# Shaping a minibinder to a helical face of an HMA domain protein

The surface this binder covers is a helical stretch near the C-terminus of the target sequence, where leucines, a tyrosine and methionines lie among positively charged side chains. The target is an HMA domain-containing protein from Bacteroidota, and the binder is a three-helix minibinder of 70 residues. All structures and binding outcomes here are computed, not measured.

Target: MKTENILVANLKCSGCANTITNKVGELKGIHSVVVDPEKDMVTVNYEESLSRDIITAKLLSLGYPEATAENGLLTQLKSYASCMIGRMAK

Starting binder: SEAARRAEADRLLREIQPMVDAIVANASRKDLIELARVMRRVIRLEKSQRTKRKLRRMLRKVERKIRAMQ

In silico complex, binder last:
Amino acid sequence: MKTENILVANLKCSGCANTITNKVGELKGIHSVVVDPEKDMVTVNYEESLSRDIITAKLLSLGYPEATAENGLLTQLKSYASCMIGRMAK
Amino acid sequence: SEAARRAEADRLLREIQPMVDAIVANASRKDLIELARVMRRVIRLEKSQRTKRKLRRMLRKVERKIRAMQ
Repeated sequence: MKTENILVANLKCSGCANTITNKVGELKGIHSVVVDPEKDMVTVNYEESLSRDIITAKLLSLGYPEATAENGLLTQLKSYASCMIGRMAK
Repeated sequence: SEAARRAEADRLLREIQPMVDAIVANASRKDLIELARVMRRVIRLEKSQRTKRKLRRMLRKVERKIRAMQ
């Protein structure tokens, strides 16, 4: 079991946590996902058969690149859309 | 390269389109107004006229829905 703290960009709206928790939690091998918007952090506990790269690729696909990665205007719009979709999933 | 950046933008726009469509279909009026505001800002800052045109088409869908919900 591994724990990873991942700093991400675009973690701003109330629906972001729902989207991230649901979509990252769907990956086989994920045991928990905790989102801390105040720290721009996603914390995952996962089985060693899953990799950090798969987790970060999933976050990127949702619009949440790692803090050091490219973060263009379209990626930022995608993150906002992900957040809104997450608010609707309640 | 310019070709790679264009391909990446097109890929992102293809991914964003169904998300916007889902939001238009299901979101509150308040959330649609927020989305429109964000999209207008992105359009203003975007340098590519091609990307601006595609985003404006999406924005028109959002704006039409807002008007229909009054």

Each variant is built on and compared with the baseline, the best design so far.

## E15Y+M19Q

E15Y+M19Q is likely a wash. On binder helix 1, Y15 still lies against target K78 but cannot make the glutamate's salt bridge. Q19 keeps methionine's contacts with target A81 and I85 and adds hydrogen bonds to S82 and the K78 backbone. Gains and losses may cancel, and the baseline stands.

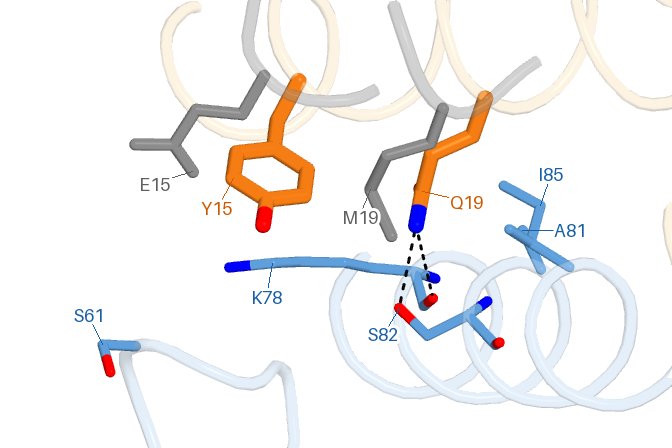
E15Y and M19Q, with old side chains gray, new ones orange, and target S61, K78, A81, S82 and I85 blue. Each close-up shows one of several predicted models, with close polar atoms joined by dashes; the description keeps to bonds found in a majority of the models.

## L12I+V42K

Under L12I+V42K, the predicted interface becomes neither stronger nor weaker. On helix 1, isoleucine covers target L74 as leucine does. On helix 2, V42 only grazes target L73 and L77, whereas the longer lysine rests on L73 and Q76. Neither substitution is kept.

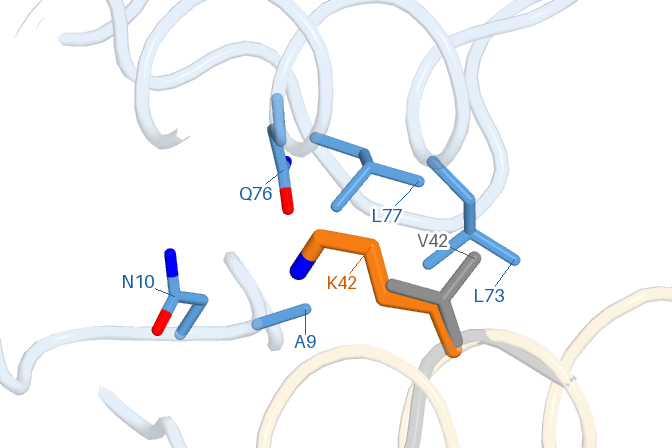
V42K near target L73, Q76 and L77, with the old binder superposed on the new pose.

## D31Q+E46Q

The model's output for D31Q+E46Q is essentially unaltered binding. On helix 2, neutral Q31 stays against target M84 but gives up the salt bridge to R87. Loop position 46 remains marginal to the interface. New contacts between helix 1 and target N71 may offset the lost bridge.

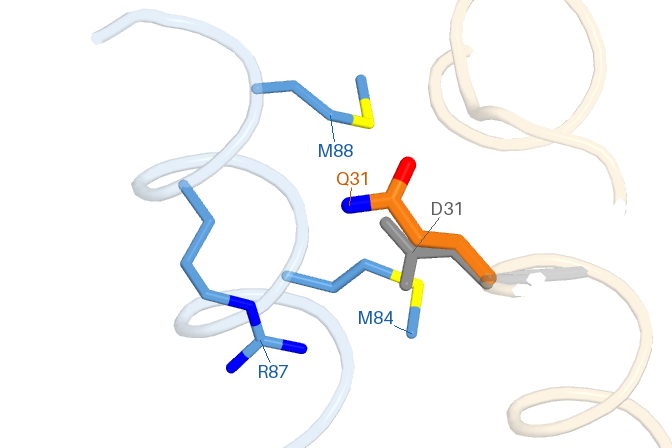
D31Q beside target M84, R87 and M88, with the old binder superposed on the new pose.

## R5N+L45R

R5N+L45R is likely an improvement. Position 5, on helix 1, has no persistent target contact before or after. On helix 2, R45 lies against target L73 as the leucine does, presumably using its aliphatic stem. The contacts do not explain the gain, and neither substitution can be credited alone. Both enter the baseline.

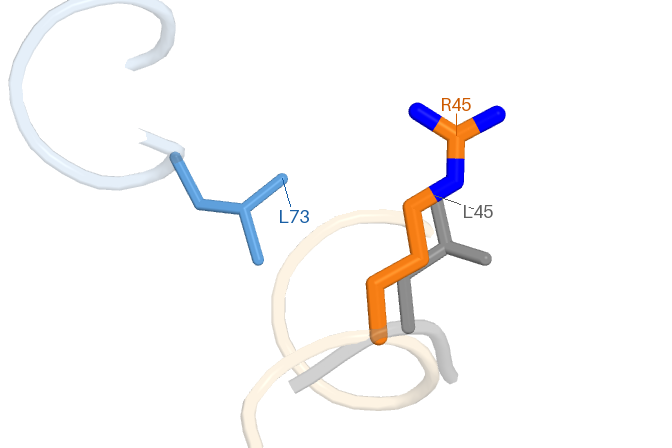
L45R beside target L73.

## E15F+E34T

With E15F+E34T, the interface is expected to weaken. F15 keeps touching target K78 but loses the salt bridge. On helix 2, E34 hydrogen-bonds to target Y80 and pairs with R87, while the shorter threonine only brushes target Y80 and K12. Removing acidic partners from both basic residues plausibly accounts for the loss.

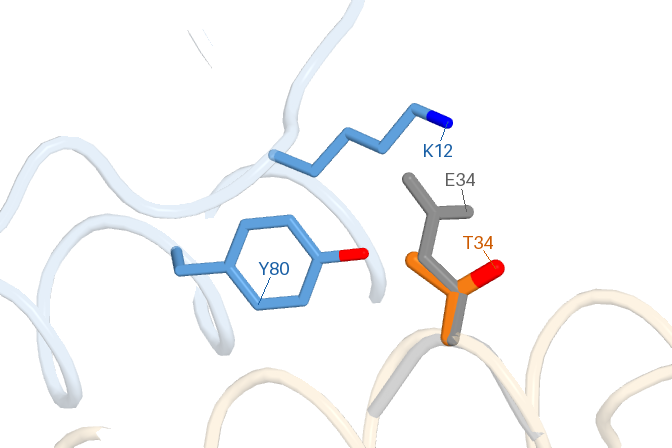
E34T near target K12 and Y80, with the old binder superposed on the new pose.

## D31R+T51E

For D31R+T51E, the model returns impaired binding. R31 still meets target M84, but puts a positive charge beside R87, where aspartate makes a salt bridge. On helix 3, E51 largely loses threonine's contact with target L74. Repulsion, poorer packing or both could be responsible.

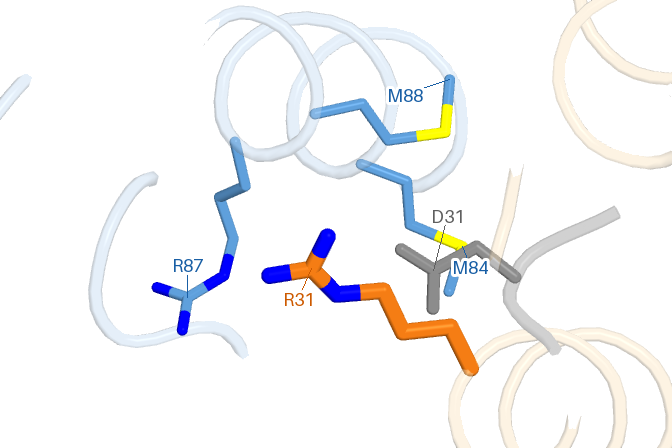
D31R beside target M84, R87 and M88.

## I16W+D31Y

I16W+D31Y is likely a large setback. I16, on helix 1, fits among target L74, L77 and K78. The variant docks differently: W16 meets target L77, Y80 and A81, and position 31 leaves M84 and R87 for L74. Tryptophan may be too bulky for the original fit, though the tyrosine could also contribute.

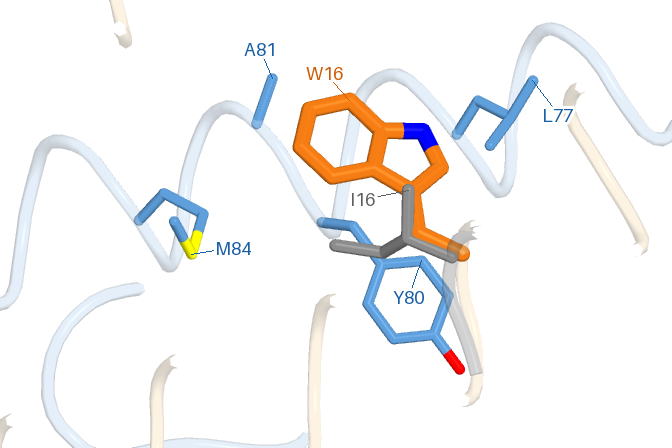
I16W near target L77, Y80, A81 and M84, with the old binder superposed on the new pose.

## L35F

Under L35F, the modelled interface becomes stronger. Leucine at this helix 2 position contacts only target M84, whereas phenylalanine also reaches L77, Y80 and A81. The ring appears to fill a hydrophobic patch that leucine leaves partly uncovered, outweighing the loss of binder E34's hydrogen bond to target Y80. F35 joins the baseline.

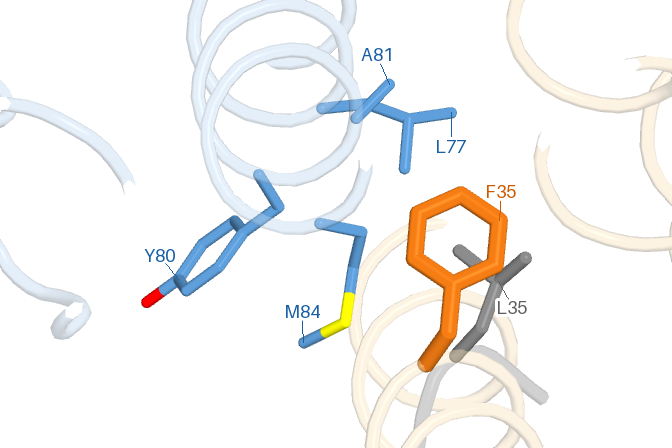
L35F among target L77, Y80, A81 and M84.

## I16R+D31Y

The computed result for I16R+D31Y is severely impaired binding. In the baseline, I16 lies on target L74, L77 and K78, and D31 pairs with R87. The variant cannot be placed reliably, so its contacts are unknown. Arginine probably suits that leucine-rich, basic site poorly, but D31Y is common to this variant and I16W+D31Y, so the blame stays open.

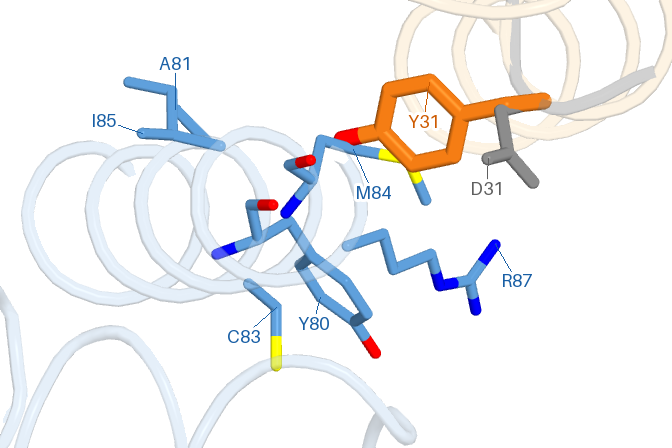
D31Y near target Y80, M84 and R87, with the variant superposed on the earlier design's pose.

## L12E+I16L

L12E+I16L is likely a gain. On helix 1, L12 touches only target L74. Glutamate keeps that contact, hydrogen-bonds to T75 and forms a salt bridge with K78. L16 retains target L77 and K78 but releases L74, and binder E34 loses its bridge to target R87. The new polar contacts are an attractive explanation, although the pair does not separate them from L16's effect. Both substitutions are carried forward.

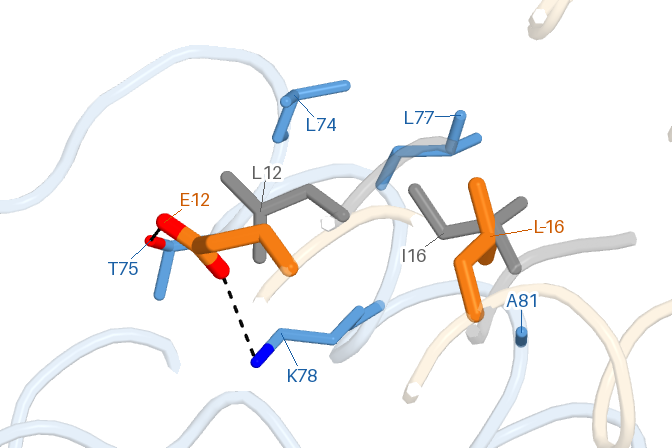
L12E and I16L beside target L74, T75, L77, K78 and A81.

## A27Y+R45F

Under A27Y+R45F, the interface is predicted to weaken. Loop residue A27 scarcely reaches target M88, while tyrosine lies against M84 and M88 and hydrogen-bonds to the backbone of M84 and I85. F45, however, largely loses arginine's contact with target L73. That loss may dominate, or the tyrosine may carry a cost its contacts do not show.

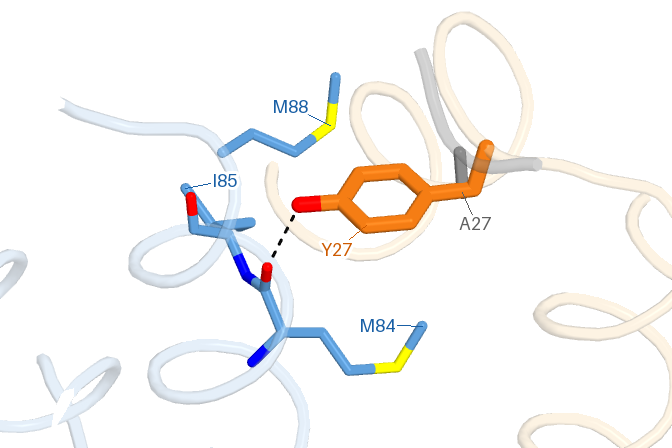
A27Y beside target M84, I85 and M88.

## A9V+R45E

Modelled binding for A9V+R45E is about unchanged. On helix 1, valine merely skims target L74, as alanine does. E45 keeps the contact with target L73 despite the charge reversal, suggesting that charge matters little here.

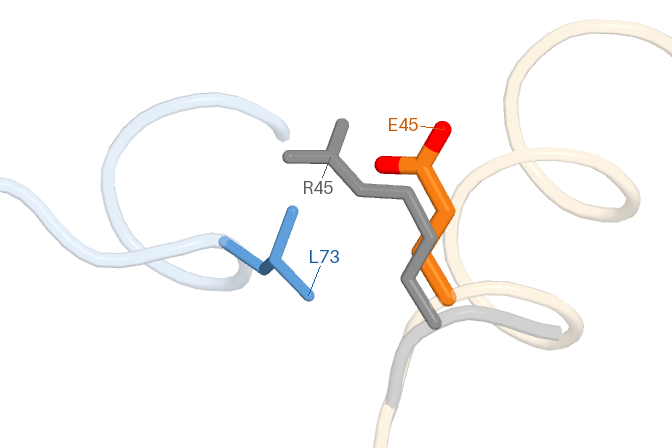
R45E beside target L73.

## R45M

R45M is likely neutral. Methionine takes arginine's place against target L73. This lone substitution supports the idea that a flexible, uncharged chain serves equally well. The baseline keeps R45.

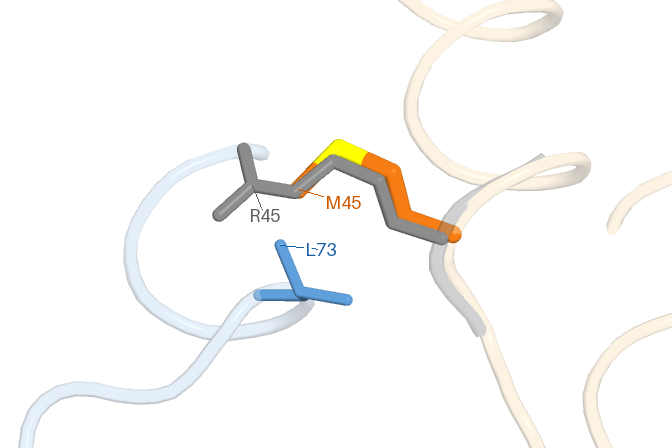
R45M beside target L73.

## E34N+F35Y

With E34N+F35Y, the computed interface is neither stronger nor weaker. E34 by now only grazes target Y80, and asparagine makes no lasting contact. Y35 covers target L77, Y80, A81 and M84 as phenylalanine does, adding a hydrogen bond to the L77 backbone. The shared ring seems to be what counts, and the baseline stands.

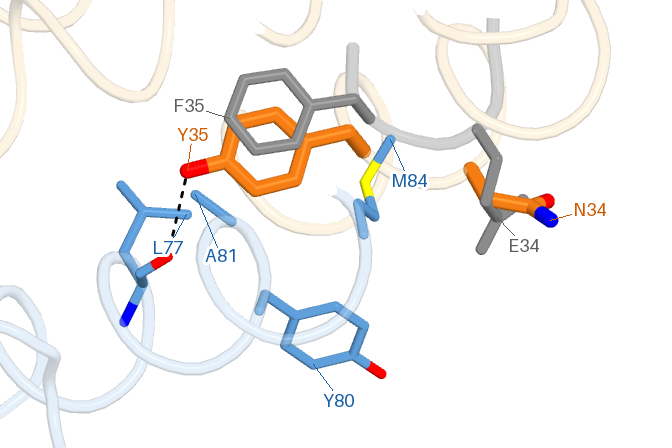
F35Y and E34N near target L77, Y80, A81 and M84.

## E12L+F35L

The model's output for E12L+F35L is impaired binding. Both positions revert to their starting residues. L12 touches target L74 and K78 without the T75 hydrogen bond or K78 salt bridge, and L35 keeps target Y80 and M84 but loses L77 and A81. This agrees with the earlier benefit of F35, while leaving E12's own share unresolved.

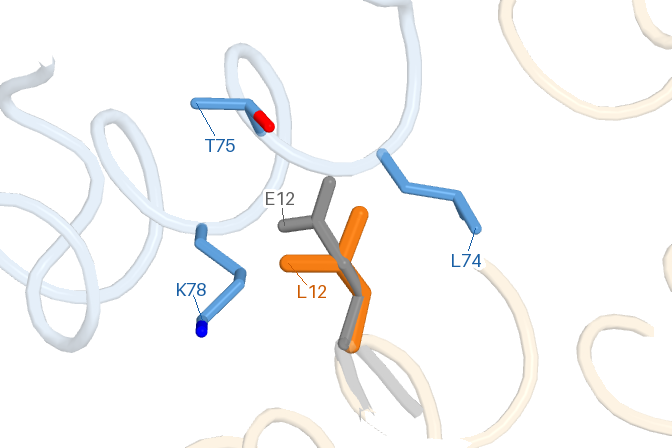
E12L beside target L74, T75 and K78.

## V38K+R45K

V38K+R45K likely makes little difference. On helix 2, K38 lies against target Y80 as valine does, and K45 preserves the contact with target L73. Lysine's methylenes can presumably supply the packing at both sites. Neither is adopted.

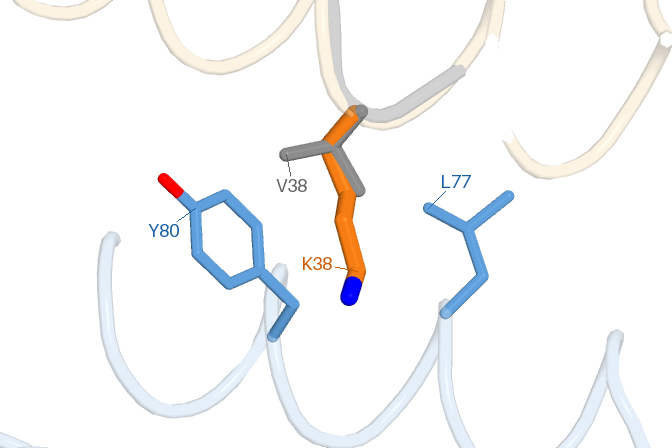
V38K beside target L77 and Y80.

## M19Y+R45Y

Under M19Y+R45Y, the predicted interface becomes much weaker. On helix 1, M19 reaches target L62, K78, A81 and I85, and tyrosine loses L62. Y45, like F45, hardly engages target L73. Rigid rings may fit these sites less well than flexible chains, although such modest contact changes do not fully explain so large a drop.

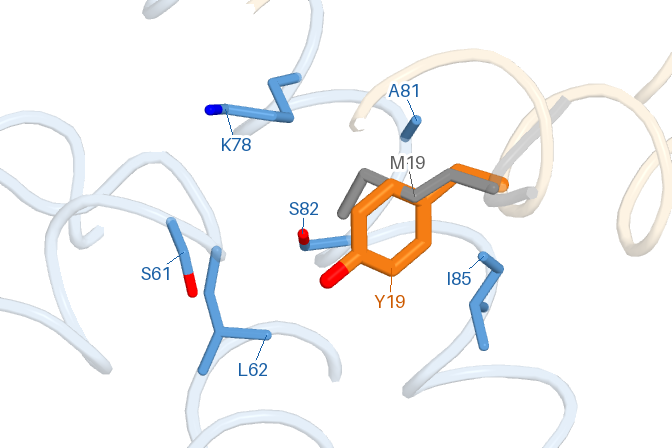
M19Y among target S61, L62, K78, A81, S82 and I85.

## The final design and what the target wants

The best design is the baseline established by L12E+I16L. It carries R5N+L12E+I16L+L35F+L45R and is predicted to bind far better than the start.

Final binder: SEAANRAEADRELRELQPMVDAIVANASRKDLIEFARVMRRVIRREKSQRTKRKLRRMLRKVERKIRAMQ

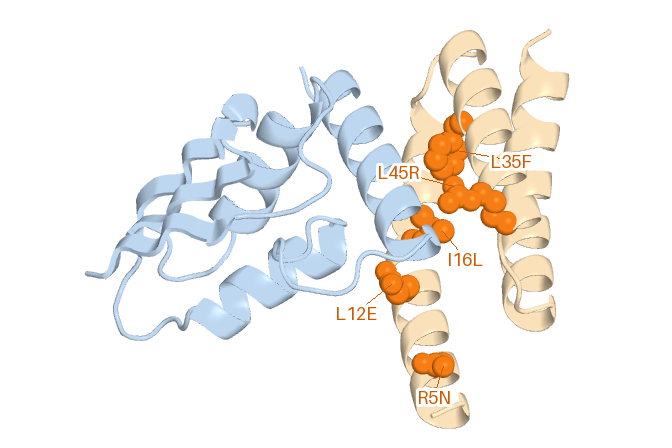
The final complex, with the target pale blue, the binder pale orange and side chains that differ from the start as orange spheres.

The predictions favor a hydrophobic strip covering target L74, L77, Y80, A81, M84 and I85. The clearest preference is an aromatic ring at binder position 35, either phenylalanine or, apparently, tyrosine. Binder L16, M19 and I23 line the strip, while L13, T51 and L55 gather around target L74.

At the margins, the favored design offers acids to the target's bases: binder E12 and E15 meet target K78, and binder D31 meets target R87. The bridges from 15 and 31 each disappear in a variant that fares about the same, so neither seems indispensable. Binder position 45 accepts flexible side chains of either charge, or none, against target L73.

The predictions disfavor variants with tryptophan or arginine at binder position 16, arginine or tyrosine at 31, tyrosine at 19, aromatics at 45, or the acids at 15 and 34 removed together. These cautions all come from paired substitutions, so they mark choices to avoid without establishing each one's cost.